Student: The target is a DUF7480 domain-containing protein from Serratia.

Target sequence: MKKILLLFIPLFISGCPMGDKVNLRPAKATVAGSKICIFVDRNDMEREESLLKVAIWQYGNDNYDYEKSYVNTPVALEPGKCVPGVDEYDFIPGEGYSIIVSTPLHPYEAGFIVWKRGEEVVLESN

Starting binder: QLSPEDLNNPEKMLYRFLLRHRREHGKPAFKVSEEKAREYGISPEMSRKIRQLVFEEILKQQQ

A model of the two together, with the target as the first chain:
Amino acid sequence: MKKILLLFIPLFISGCPMGDKVNLRPAKATVAGSKICIFVDRNDMEREESLLKVAIWQYGNDNYDYEKSYVNTPVALEPGKCVPGVDEYDFIPGEGYSIIVSTPLHPYEAGFIVWKRGEEVVLESN
Amino acid sequence: QLSPEDLNNPEKMLYRFLLRHRREHGKPAFKVSEEKAREYGISPEMSRKIRQLVFEEILKQQQ
């Protein structure tokens, strides 16, 4: 083993200024029934991953409005399936949201605006 | 039900601005909406309602 192993340390110093956005992949939003469903398309996720966290940020707020951790209650995130726990959140028509779904491999982000068309919930990408 | 006729003057200014912006750009102007609402002294709740009114007007014009 060479004493030059310390030379690998400089390679780790080139940090990304926005760590949460390194490896960021897209998530998608759809409406199922009257509920909003967040999912990762099969093209963006090859296999099931462990769900670590769901965070919902309402545009204009300083902090996340909702955070749920799954570290202590393991849950699978399957390609194309609705992320559990999102249906607990009360989305407000006329507001915009960013939802970050974190796994050990990637953060997945969906951004959208919620609208109401009569009694129907409608989503628009932003 | 809120209508554009119910808006006071600053609120009508925001409504017209957002409607024009959306027609020009084809997208909701959420960040711009929040900035203009704060500039005009419009509450976040009313700003949300005005964004919804703009959406409804755009939808009517597409039909």

Tutor: All structures and binding effects here are computed predictions, not experimental measurements.

Student: Does R48Y favour binding or disfavour it?

Tutor: It disfavours predicted binding. Arg48, on the binder's third helix, lies against target Ile92, Pro93, Gly94 and Glu95, forming a salt bridge with the last. With tyrosine, the complex cannot be modelled reliably. A neutral ring probably cannot replace that long, charged arm.

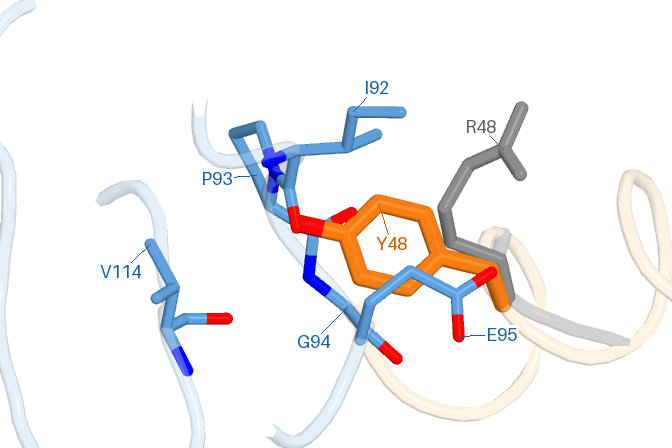
R48Y is overlaid on the earlier pose near Ile92 to Glu95, with the old side chain gray, the new one orange and target residues blue. These views use one predicted model apiece and draw its polar contacts as dashes; the discussion ignores those that don't recur across predictions.

Student: Does the S3N and R20E variant retain less affinity than the parent sequence?

Tutor: No, it is predicted to hold more, and both swaps carry forward. Neither position, in the binder's opening loop and first helix respectively, keeps contact with the target before or after. Binder Phe30 loses its contact with target Gly96, which hardly explains a gain.

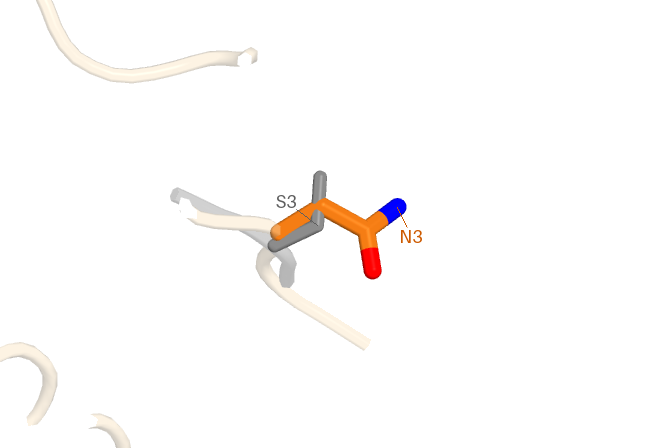
S3N is shown with no target residue close enough to draw.

Student: Is binding enhanced by H25Y with Q61E?

Tutor: Yes, in the prediction, and both join the parent sequence. These positions, on the first and third helices, have no lasting target contact in either form, so the cause is unclear and neither swap can take sole credit.

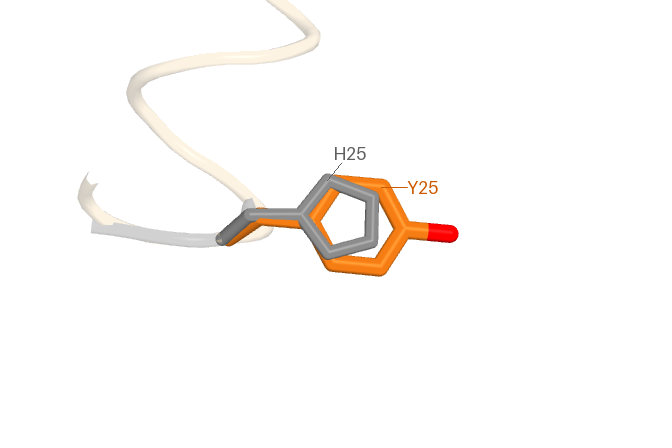
H25Y is shown with the old binder overlaid on the new pose and no target residue nearby.

Student: Would E20R bind better or worse?

Tutor: Far worse, by prediction. Restoring arginine alone shows that Glu20 matters, although neither side chain engages the target. Glutamate might help the binder hold its shape, but that is only an inference.

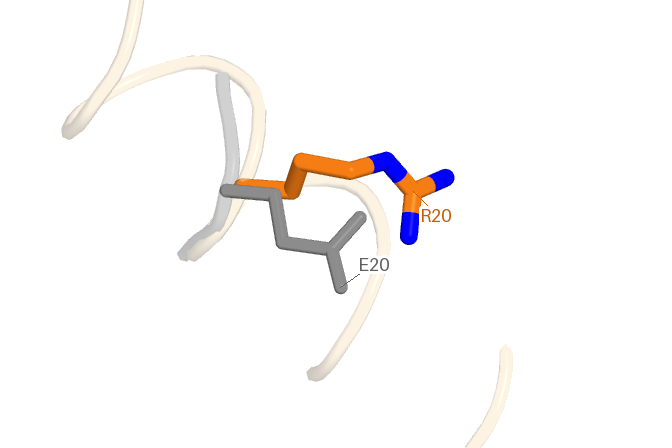
E20R is shown without any neighbouring target residue.

Student: What does F55N do to binding?

Tutor: It strongly disfavours predicted binding. Phe55, on the third helix, rests against target Trp115 and Val122, while the asparagine variant finds no dependable pose. A small polar amide probably leaves that hydrophobic patch poorly covered.

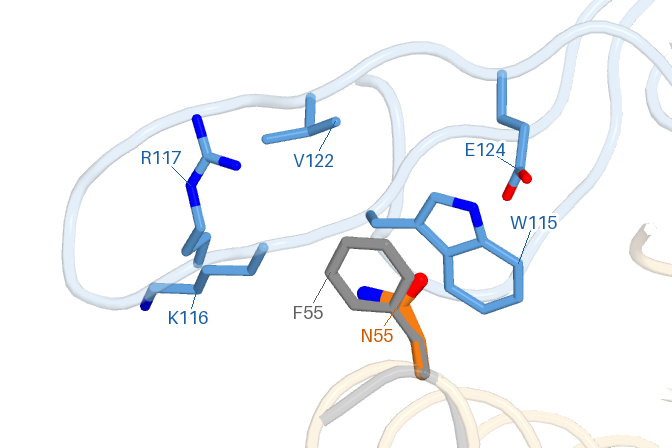
F55N is overlaid on the earlier pose beside target Trp115 and Val122.

Student: Does E34L retain less affinity?

Tutor: No, its predicted affinity is much higher, and Leu34 stays. This second-helix position only grazes target Tyr59 and Gly60 with either residue. An uncharged, hydrophobic side chain may sit more comfortably near the tyrosine ring, though such light contact cannot account for the size of the gain.

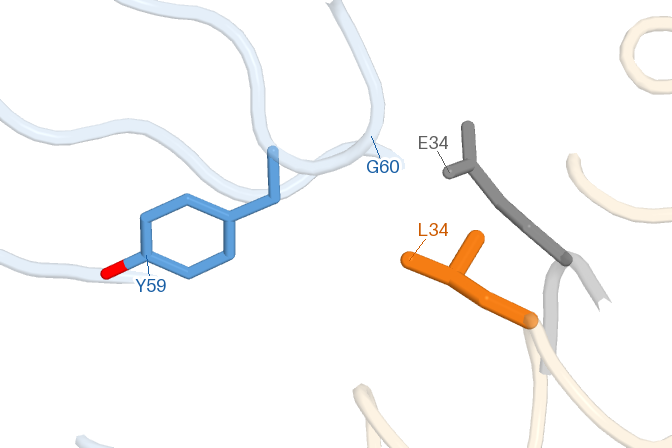
E34L is shown near target Tyr59 and Gly60.

Student: Do L2V and S47A together enhance binding?

Tutor: No, predicted binding is essentially unaltered, so neither is kept. Position 2 in the opening loop and position 47 on the third helix make no consistent target contact, before or after.

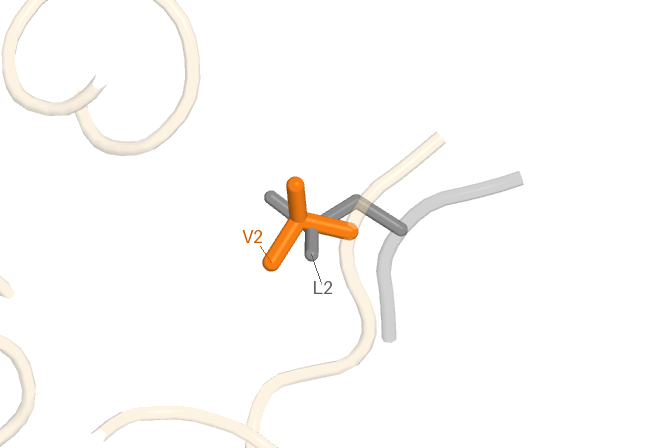
L2V is shown with no target residue in range.

Student: Would S47A alone bind better or worse?

Tutor: Neither; it is modelled as about the same and is not adopted. Serine and alanine both stay off the target, so the hydroxyl seems dispensable. This suggests L2V has little effect too.

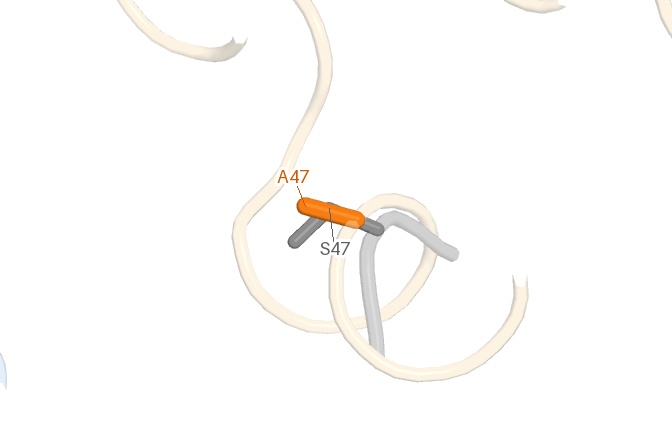
S47A is shown with no target residue nearby.

Student: Does A29T with P44G favour binding?

Tutor: It heavily disfavours it in the prediction. Binder Ala29, in a loop, brushes target Asn126, and threonine loses that touch. Position 44 on the third helix skims target Glu95 with either residue. Flexible glycine might loosen the helix, or branched threonine disturb the loop, but the contacts don't settle it.

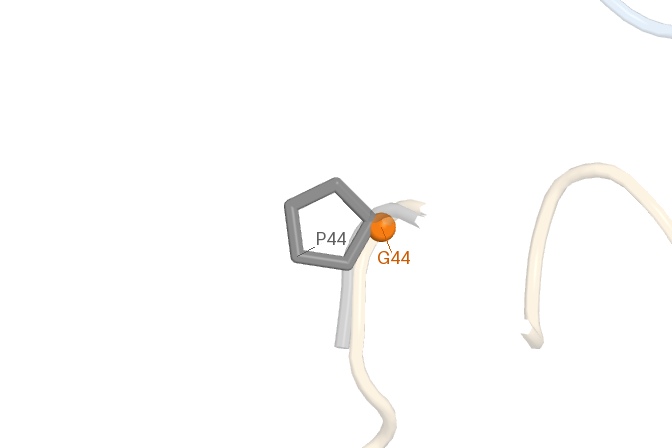
P44G is shown without any target residue close enough to draw.

Student: Does M13R retain less affinity?

Tutor: No, predicted affinity is about the same, and the parent sequence stands. Neither residue at this first-helix position holds a target contact, so the added charge has no evident partner there.

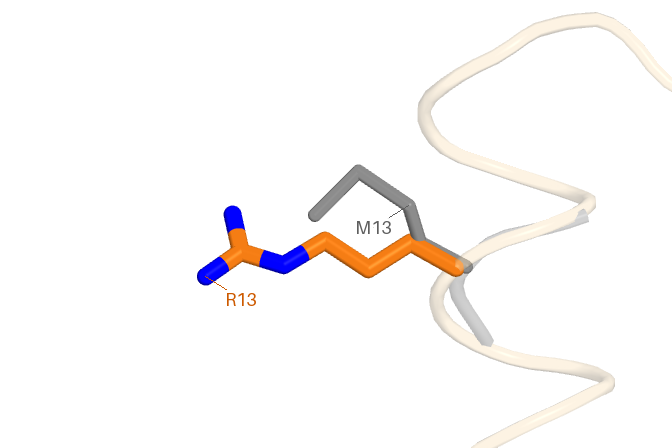
M13R is shown with no target residue in range.

Student: Is binding enhanced by F30H with R48N?

Tutor: No, predicted binding is greatly diminished. In the parent sequence, Phe30 on the second helix now nestles against target Tyr59, Glu95, Gly96 and Ile113, and its backbone hydrogen-bonds to Asn126. The variant, which also gives up Arg48's bridge to Glu95, has no trustworthy pose. A more polar ring and a short neutral amide could each be costly.

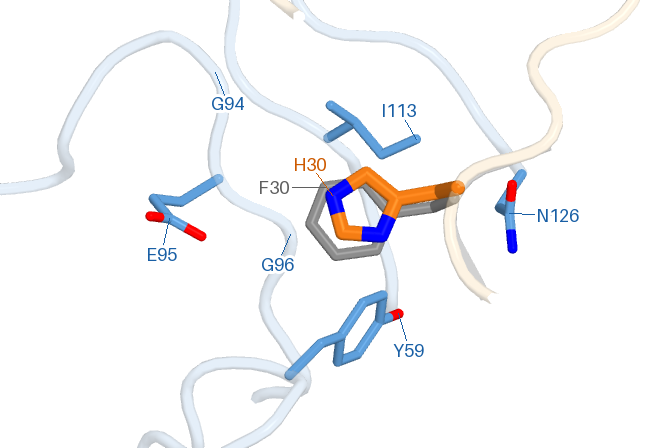
F30H is overlaid on the earlier pose among target Tyr59, Glu95, Gly96, Ile113 and Asn126.

Student: Would R22Y with F55Y bind better or worse?

Tutor: Worse, the prediction says. On the first helix, Arg22's salt bridge to target Glu124 becomes a hydrogen bond from tyrosine. Tyr55 keeps target Trp115 but loses Val122, while binder Pro28 picks up contact with Trp115. The lost charge pairing or the reduced hydrophobic packing could be responsible.

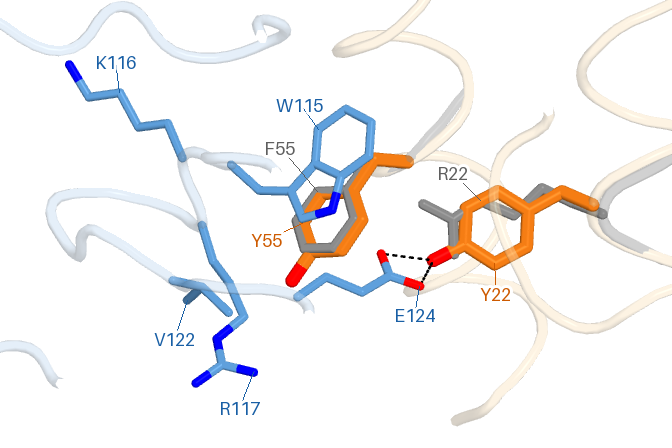
F55Y and R22Y are shown with target Trp115, Val122 and Glu124.

Student: Does R16D favour binding or disfavour it?

Tutor: Neither, it seems from the prediction, and it is not kept. This first-helix position has no stable target contact with either charge. So removing positive charge from this helix is not helpful everywhere, despite the result at position 20.

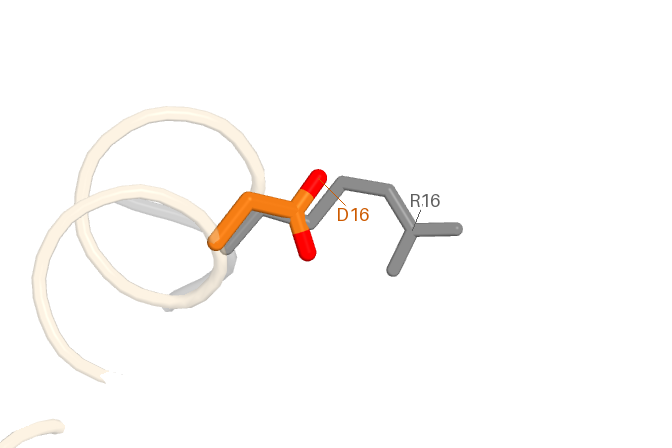
R16D is shown without any neighbouring target residue.

Student: Does F30L with F55Y retain less affinity?

Tutor: No, it is expected to retain about the same, and the parent sequence stays. Leu30 keeps target Tyr59, Gly96 and Ile113, while losing Glu95 and the hydrogen bond to Asn126. Tyr55 again holds only Trp115. Hydrophobic bulk may be enough at both sites, which casts suspicion on R22Y in the earlier pair.

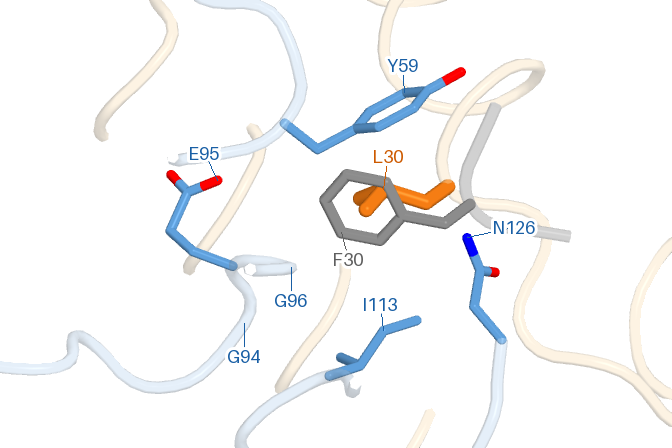
F30L is shown among target Tyr59, Glu95, Gly96, Ile113 and Asn126.

Student: Is binding enhanced by R22Y with F30M?

Tutor: No, it is sharply diminished in the model. Tyr22 touches and hydrogen-bonds to target Glu124, but without a salt bridge. Met30 keeps the same target neighbours as leucine did, so its contacts alone don't explain the drop. Losing Arg22 is again a suspect, though methionine's flexibility may contribute.

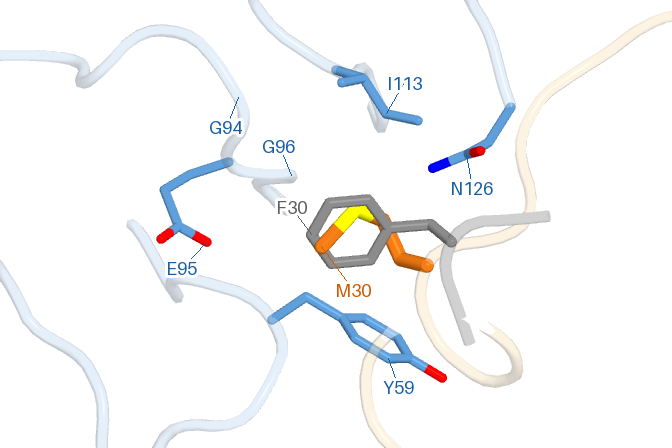
F30M is shown beside target Tyr59, Gly96 and Ile113.

Student: Would P28D with F30Y bind better or worse?

Tutor: It is predicted to bind far worse. Pro28, in a binder loop, sits against target Ile113 and Glu124, and aspartate loses both. Tyr30 keeps phenylalanine's packing partners, trading the Asn126 hydrogen bond for one to Gly96's backbone. An acid beside hydrophobic Ile113 and acidic Glu124 seems the likelier problem, but neither swap is isolated.

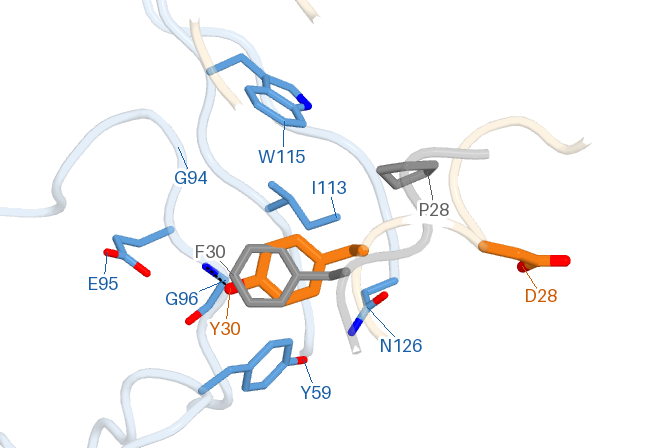
F30Y and P28D are shown with target Tyr59, Gly96, Ile113 and Trp115.

Student: Does R22Q with F30G favour binding?

Tutor: It greatly disfavours predicted binding, and no convincing pose emerges. Glutamine cannot form a salt bridge with target Glu124, and glycine has no side chain to set against Tyr59 and Ile113. Both losses plausibly contribute.

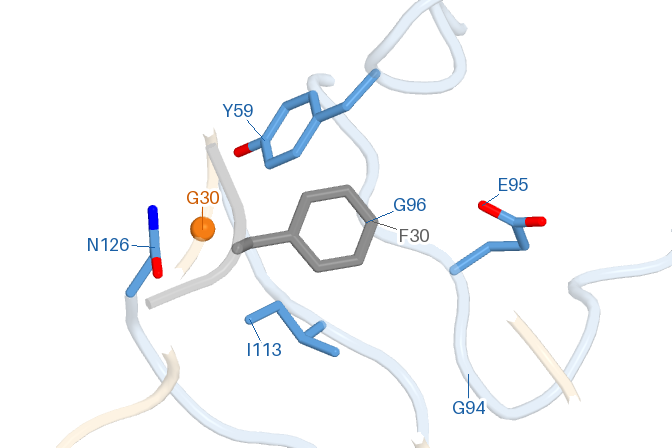
F30G is overlaid on the earlier pose near target Tyr59, Gly96 and Ile113.

Student: Which design comes out best overall?

Tutor: The one carrying S3N, R20E, H25Y, Q61E and E34L. It is predicted to bind far better than the starting binder, with a confidently modelled interface.

Final binder: QLNPEDLNNPEKMLYRFLLEHRREYGKPAFKVSLEKAREYGISPEMSRKIRQLVFEEILKEQQ

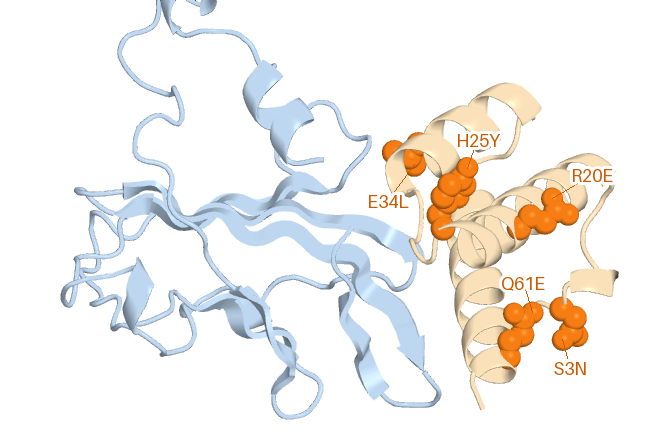
The final complex has the target in pale blue and the binder in pale orange, with side chains that differ from the start as orange spheres.

Student: What does this target want from a binder?

Tutor: The predictions favour arginines facing its glutamates: binder Arg48 at target Glu95 and, less firmly established, Arg22 at Glu124. They favour sizeable hydrophobic side chains at position 30, against Tyr59 and Ile113, and at 55, against Trp115 and Val122. Phenylalanine serves at both, while Leu30 with Tyr55 is tolerated. Pro28 adds packing on Ile113.

Three unvaried binder residues complete the modelled interface. Arg51 pairs with target Glu95, hydrogen-bonds to Gly94's backbone and leans on Trp115. Gln52 hydrogen-bonds to Lys116's backbone, and Leu59 rests on Arg117.

Outside that core, the predictions favour Glu20 and Leu34, for reasons the contacts leave open. They argue against neutralising Arg48 or Arg22 and against a small polar residue at 55. On the evidence of paired swaps only, they also discourage histidine or glycine at 30, aspartate at 28, and Thr29 together with Gly44.